# Reading a nanobody interface, substitution by substitution

The target is a bacterial ERCC4 domain-containing protein.

Target sequence: MRIIADTREQRVFTFSKYDAEVERATLPTADYSLPGFQDRVGIERKELGDLVGCLMGANRERFEKELRRLSAYELKAVVIEASMRDVADGLYRSEMKPHAVLQSVLAFQVRYGVPFLFCGDRAGAEYTTFWLLAKFMREIEMRFKTATKVQAPAKEAAA

Starting nanobody, numbered sequentially rather than by an antibody scheme: QVQLQESGGGLVQPGGSLRLSCAASGFTFRKSVMSWVRQAPGEGREWVSSIHIKGGYTWYADSVKGRFTIARDNVKNTLYLLMDSLKSDDTAVYYCAKTTILRGGVEFDYWGQGTQVTVSS

Co-folded model of the target and the binder:
Amino acid sequence: MRIIADTREQRVFTFSKYDAEVERATLPTADYSLPGFQDRVGIERKELGDLVGCLMGANRERFEKELRRLSAYELKAVVIEASMRDVADGLYRSEMKPHAVLQSVLAFQVRYGVPFLFCGDRAGAEYTTFWLLAKFMREIEMRFKTATKVQAPAKEAAA
Amino acid sequence: QVQLQESGGGLVQPGGSLRLSCAASGFTFRKSVMSWVRQAPGEGREWVSSIHIKGGYTWYADSVKGRFTIARDNVKNTLYLLMDSLKSDDTAVYYCAKTTILRGGVEFDYWGQGTQVTVSS
Repeated sequence: MRIIADTREQRVFTFSKYDAEVERATLPTADYSLPGFQDRVGIERKELGDLVGCLMGANRERFEKELRRLSAYELKAVVIEASMRDVADGLYRSEMKPHAVLQSVLAFQVRYGVPFLFCGDRAGAEYTTFWLLAKFMREIEMRFKTATKVQAPAKEAAA
Repeated sequence: QVQLQESGGGLVQPGGSLRLSCAASGFTFRKSVMSWVRQAPGEGREWVSSIHIKGGYTWYADSVKGRFTIARDNVKNTLYLLMDSLKSDDTAVYYCAKTTILRGGVEFDYWGQGTQVTVSS
């Protein structure tokens, strides 16, 4: 499976344990996508420190603008390289209270319809990112199979 | 006016190979998903394979996976289907289709006239 990693992603997943080939290209939004789906598929990767940083100060409005762009996507998620317990235990450098972090994540998930997935660690986030992309490609295949079972040729090319 | 013209069909022995072509005009080929769909005598339509824009992704029906290869030439506006290890069950009229991938479905917007493939001993 060919995966696009955004050129601005500094700590790119290699997907070395998976049947994947990583291409570097500029994405309109998010860190990972698929060739030909760059405006319909977007997976955003966040370390815990990055997540908390995006919820604070001027960064909050910027992050909300990114989530608003993602809200229109067919496949969208924020994959987090931490657990909810890591948040609850305050395992980050910011003074933002754990309750405020979790409340902001829940509020944004409701407001923008973008899933926030606490994947435990980096390996969990890589697993989740790969399989979300793979399941999307399987769903496209199923759309083709379903569409041809019930359709006669709807239109011929003009003769 | 959208035009799709399939060619390259014919009679072939089991285990043989064929290459189908589809010449496209009247739309921006490089921006369209393209598909092959087949219809055997007395049966419904069966999706065979699809290719995303610029050749970014390919999809295959389970019945043809590993035997058929879809390709596109966006300079010549031509879609291809390379068929290897042909079986009698592959006997059908093969159609080239301009395709749209929608949320929750797909739509085959325009179809060609078809080309007959017959696999017979």

Every structure and binding effect here is a computed best guess, and none has been measured.

## Round 1: V106W

Q: Can you tell me whether V106W improves or worsens binding?

A: It greatly worsens predicted binding. The binder's V106, in CDR3, rests against the target's helical residues R143, F144 and A147. With tryptophan, no reliable complex emerges, perhaps because the double ring cannot fit where valine sits.

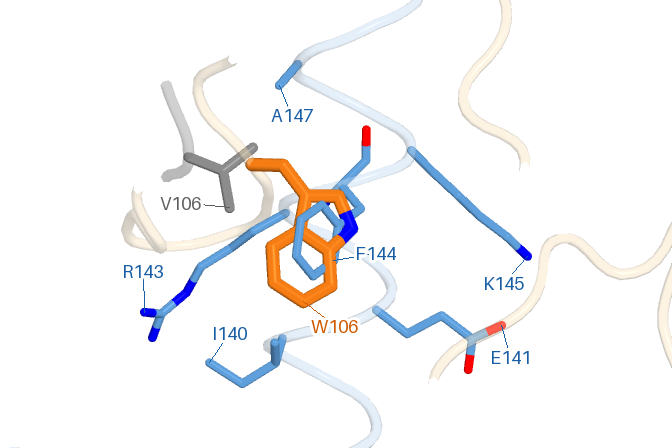
V106W laid onto the earlier pose, with the old side chain gray, the new one orange and target residues, including R143, F144 and A147, blue. The close-ups each come from a single predicted structure, whose polar contacts are dashed; a bond that most other predictions lack is treated as absent in the text.

## Round 2: W59Y, R103F, G105D

Q: Would you say W59Y, R103F and G105D together raise binding?

A: They don't; predicted binding falls sharply. In CDR2, W59 covers target F37, M137, I140, E141 and F144. In CDR3, R103 hydrogen-bonds to the target backbone at A72 and Y73, while G105 grazes target R143. The variant cannot be placed confidently, and no single substitution can be blamed.

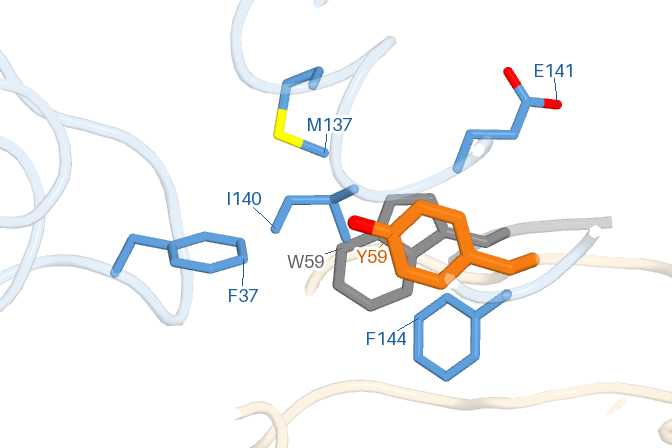
W59Y beside target F37, M137 and F144.

## Round 3: I101E

Q: Is there any binding benefit from I101E?

A: None; it is a predicted liability. In CDR3, I101 lies against target I140 and F144, and its backbone hydrogen-bonds to target R40. Glutamate exchanges these contacts for a salt bridge with R40, apparently a poor trade beside a nonpolar patch.

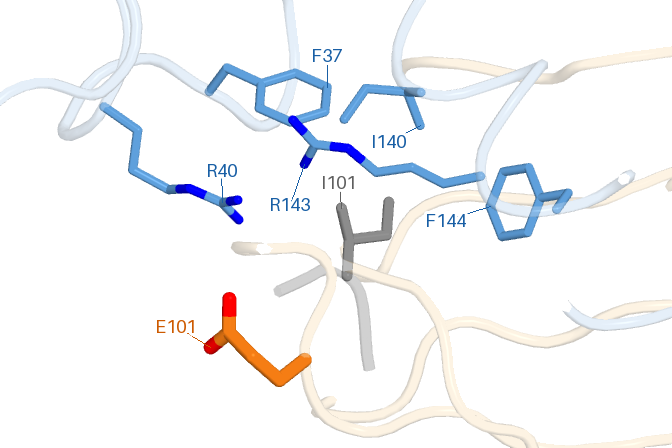
I101E near target R40, I140 and F144.

## Round 4: I101W

Q: Would I101W disrupt binding?

A: Yes, modelled binding weakens. Tryptophan touches target F37, R40, I140 and F144, but binder positions 101 and 102 lose their backbone hydrogen bonds to target R40 and R143. The extra bulk may nudge the loop out of place.

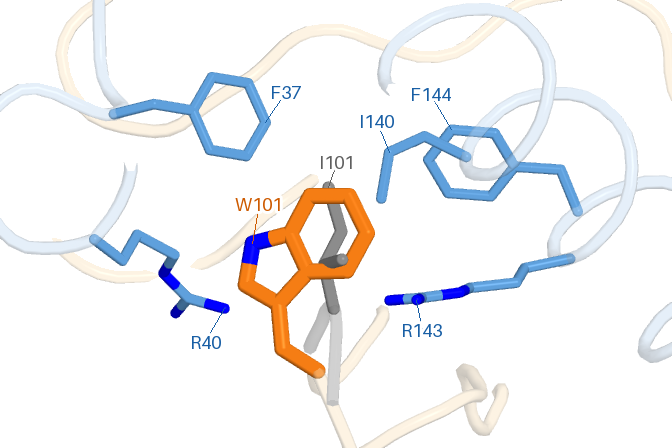
I101W among target F37, R40, I140 and F144.

## Round 5: L102Y

Q: Would the L102Y variant be a stronger or a weaker candidate?

A: Neither; it is predicted to be about equivalent, so the starting design remains the incumbent. This CDR3 position hydrogen-bonds to target R143 through its backbone with either residue, which may explain the tolerance.

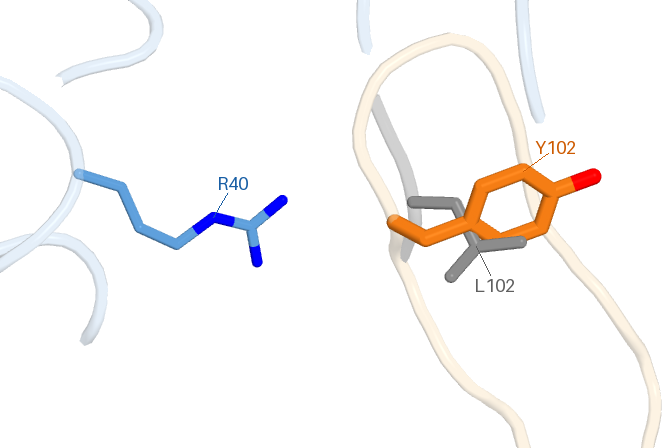
L102Y with target R40.

## Round 6: W59M

Q: Does W59M improve or worsen binding?

A: Neither; the prediction looks neutral, and tryptophan stays. Methionine gives up the contact with target F37 and a hydrogen bond to the backbone of target M137, yet still covers M137, I140, E141 and F144. A long, flexible, nonpolar side chain seems sufficient here.

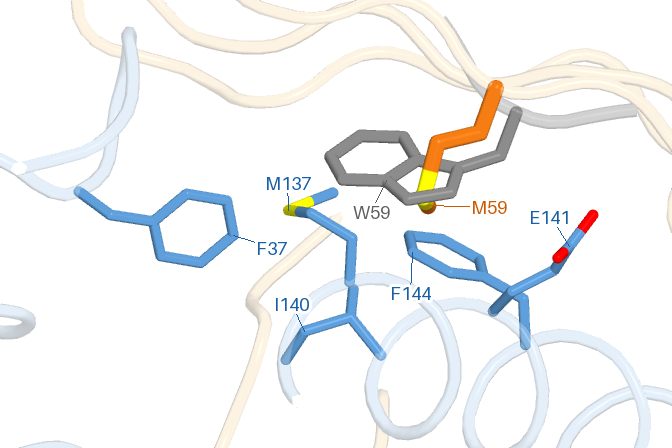
W59M beside target M137, I140, E141 and F144.

## Round 7: E107R

Q: Does E107R raise binding?

A: It does in the prediction, and the variant becomes the incumbent. Neither residue at this CDR3 position touches the target steadily. Elsewhere, binder R103 no longer sits near the like charge of target K76, which might help, but direct contacts do not explain the gain.

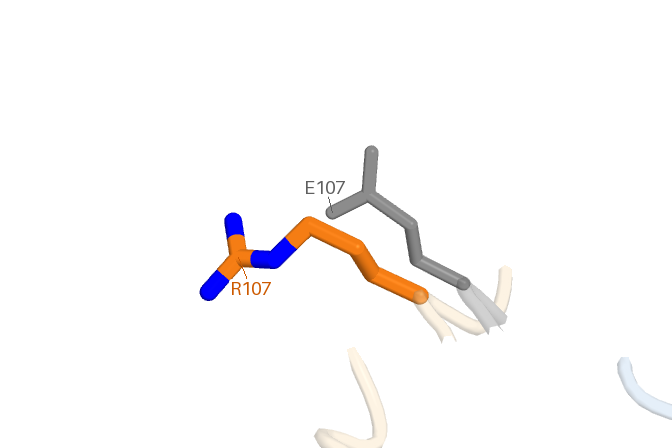
E107R, with no target residue close enough to draw.

## Round 8: W59V, L102A, R103Y

Q: Any binding benefit from W59V, L102A and R103Y?

A: None; they are a severe predicted liability, leaving no trustworthy pose. Valine may be too short to span the target patch from F37 to F144 as W59 does, and tyrosine may not reproduce R103's hydrogen bond to target A72. Alanine could in principle keep L102's backbone bond, but the effects are not separated.

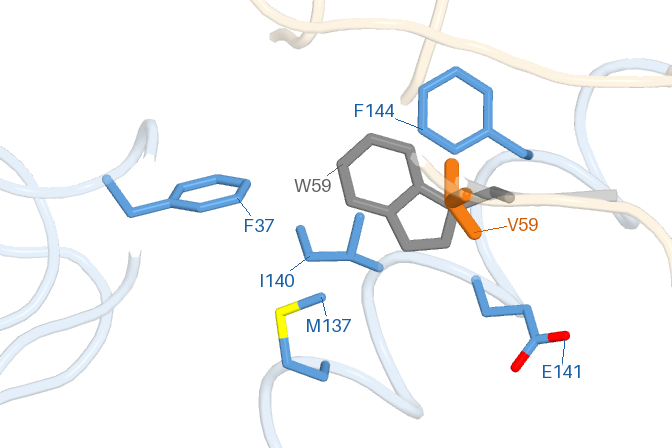
W59V near target F37, M137 and F144.

## Round 9: G105T

Q: Would G105T disrupt binding?

A: Yes, binding is expected to weaken. Glycine only brushes target R143, and threonine makes no lasting contact. A branched side chain might constrain the CDR3 loop, though the local contacts settle little.

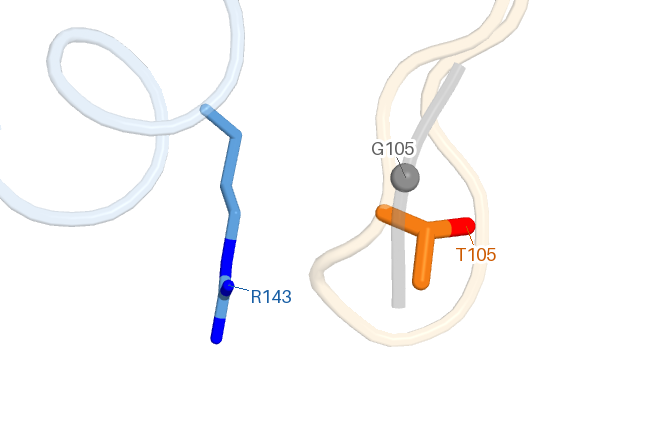
G105T beside target R143.

## Round 10: I53L, Y57M, W59I

Q: Would I53L, Y57M and W59I, all in CDR2, make a stronger or a weaker candidate?

A: Weaker, the prediction suggests. Leucine keeps I53's contact with target G36. Methionine loses Y57's hold on target R2, L34 and P35, settling against F37, M137 and I140. Isoleucine at 59 reaches only target E141 and F144. Reduced coverage is a plausible shared cause.

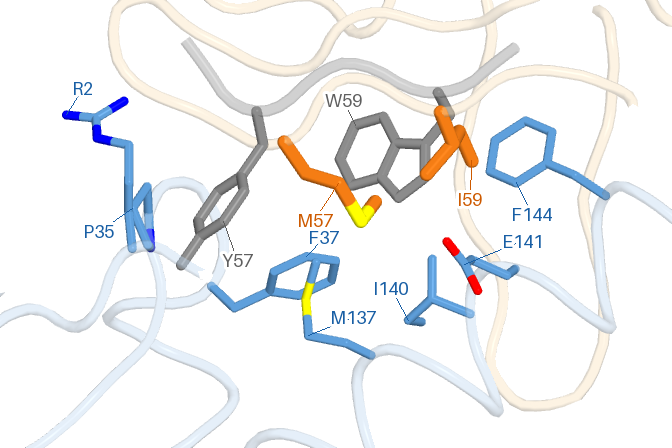
Y57M and W59I with target R2, P35, M137 and F144.

## Round 11: G55A

Q: Can you tell me whether G55A improves or worsens binding?

A: It improves predicted binding and joins E107R in the incumbent. This CDR2 position keeps its backbone hydrogen bond to target R2, while the added methyl group meets target P35, probably filling a small gap. Nearby, binder H52 gains a hydrogen bond to the target backbone at G36, and Y57 moves its own from R2 to P35.

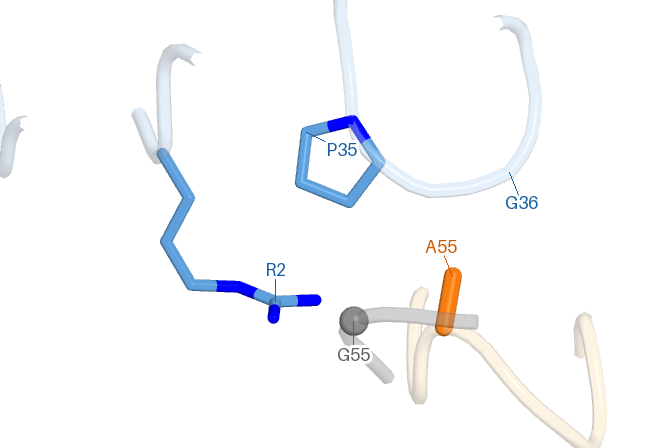
G55A beside target R2, P35 and G36.

## Round 12: I101E

Q: On this incumbent, would you say I101E raises binding?

A: It doesn't; computed binding drops steeply. Glutamate forms salt bridges with target R40 and R143 and still touches I140 and F144, but loses isoleucine's F37 contact and backbone bond to R40. As in round 3, pairing the charge seems not to repay placing it beside nonpolar residues.

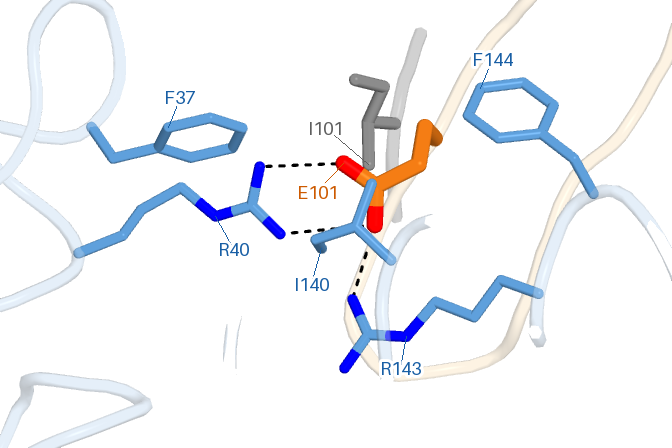
I101E among target R40, I140, R143 and F144.

## Round 13: R30S

Q: Is there any binding benefit from R30S?

A: No benefit and no harm are predicted, so the incumbent stands. Neither arginine nor serine at this CDR1 position keeps contact with the target, which fits the flat result.

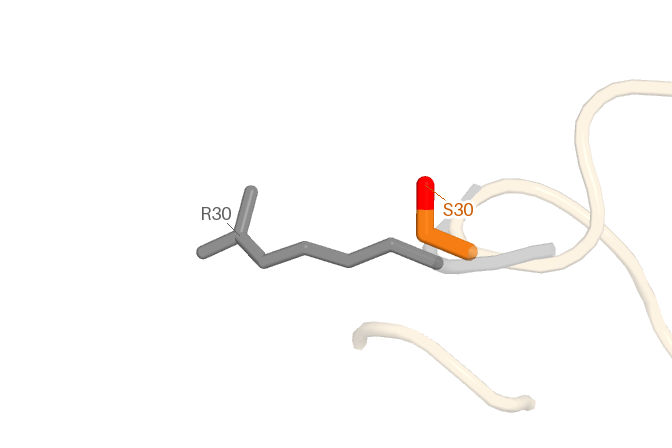
R30S, with no target residue near enough to show.

## Round 14: G56K, G104D, F108N

Q: Would G56K, G104D and F108N disrupt binding?

A: Yes, predicted binding suffers badly. In CDR2, lysine loses G56's glancing contact with target R2, and binder H52, A55 and Y57 lose hydrogen bonds. In CDR3, position 104 still just skims target R143, while asparagine trades F108's contact with target A147 for a faint one with Q151. Lost glycine flexibility or lost nonpolar contact could be responsible.

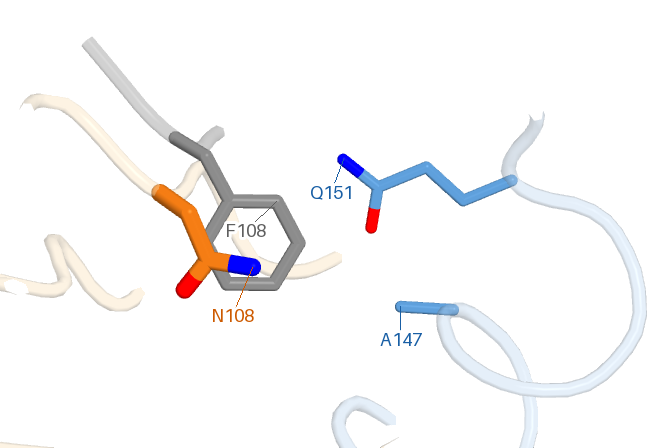
F108N near target A147 and Q151.

## Round 15: A55Q, R103Y, F108L

Q: Would A55Q, R103Y and F108L give a stronger or a weaker candidate?

A: Weaker, as modelled. Glutamine adds a hydrogen bond to target R2, and leucine keeps target A147 while reaching T148 and Q151. Tyrosine, however, loses R103's hydrogen bond to target Y73 and most of its contact with E74. That loss may outweigh the additions, though it is not tested alone.

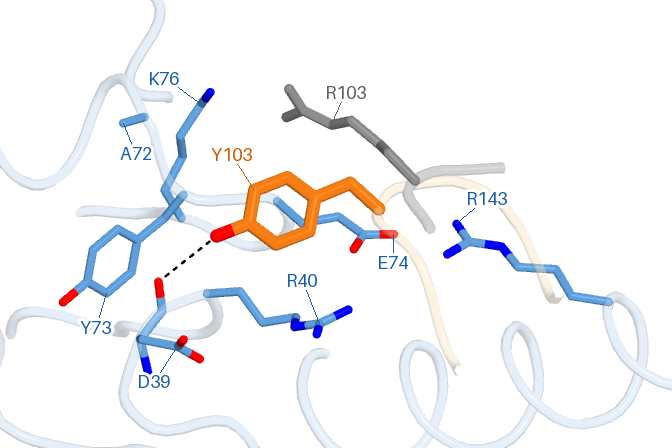
R103Y with target R40, A72, Y73 and E74.

## Round 16: S50Y

Q: Does S50Y improve or worsen binding?

A: It worsens predicted binding by a wide margin. Both residues at this CDR2 position touch target F144, but tyrosine probably needs more room than is available. Consistent with a shifted loop, binder H52 and Y57 lose their hydrogen bonds to target G36 and P35, respectively.

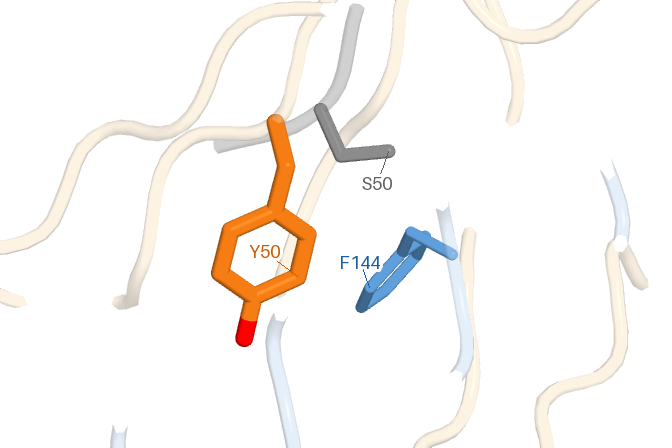
S50Y beside target F144.

## Round 17: R30S, Y57T, G105S

Q: Do R30S, Y57T and G105S raise binding?

A: They do in the prediction, and all three enter the incumbent. Threonine keeps Y57's hydrogen bond to the backbone of target P35 and its contact with M137, while shedding the ring's packing against P35 and F37. S30 makes no steady contact, and S105, like glycine, grazes target R143. Elsewhere, binder V33 and V37 gain contacts with target F144 and T148, respectively. R30S alone looks neutral, but credit cannot be assigned to any one substitution.

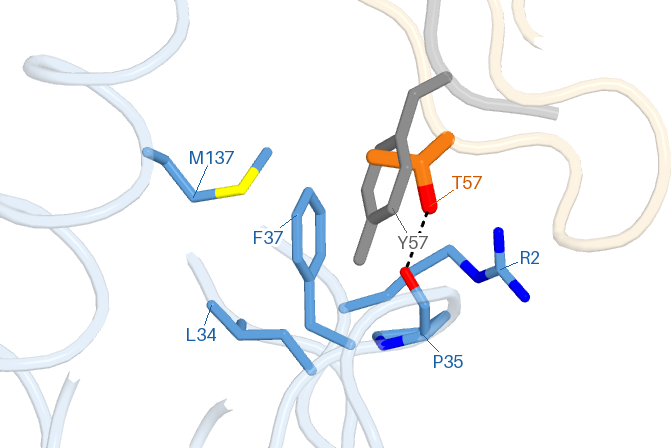
Y57T near target P35, F37 and M137.

## What the target wants

The best design carries R30S, G55A, Y57T, G105S and E107R. It is predicted to bind far better than the start, with a confidently modelled interface.

Final sequence: QVQLQESGGGLVQPGGSLRLSCAASGFTFSKSVMSWVRQAPGEGREWVSSIHIKAGTTWYADSVKGRFTIARDNVKNTLYLLMDSLKSDDTAVYYCAKTTILRGSVRFDYWGQGTQVTVSS

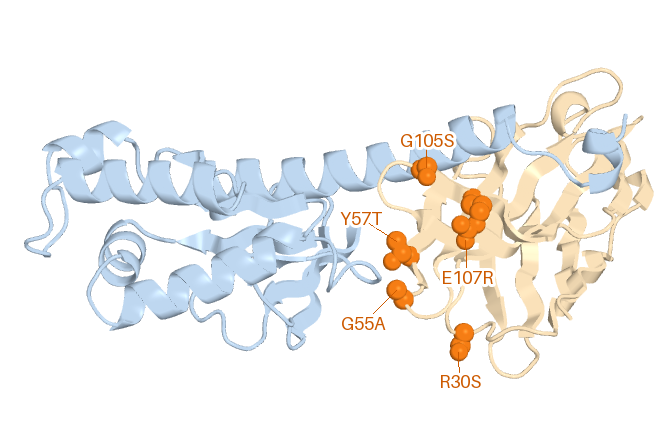
The whole final complex, with the target pale blue, the binder pale orange and side chains that differ from the start as orange spheres.

The predictions favor largely nonpolar cover over the target's helical surface from M137 to T148, centered on F144 and supplied by binder W47, W59, I101, V106 and F108. Position 59 accepts tryptophan or methionine, while isoleucine suits 101, valine suits 106 and a small serine suits 50.

Around this core, they favor hydrogen bonds involving backbone atoms: binder A55 and T57 with target R2 and P35, binder I101 and L102 with target R40 and R143, and binder R103 with target A72 and Y73. Alanine is preferred to glycine at 55, and arginine to glutamate at 107.

The predictions discourage large aromatic residues at binder positions 50, 101 and 106, glutamate at 101 and threonine at 105. Replacing G56, R103, G104 or F108 also looks risky, although that evidence comes only from combined substitutions.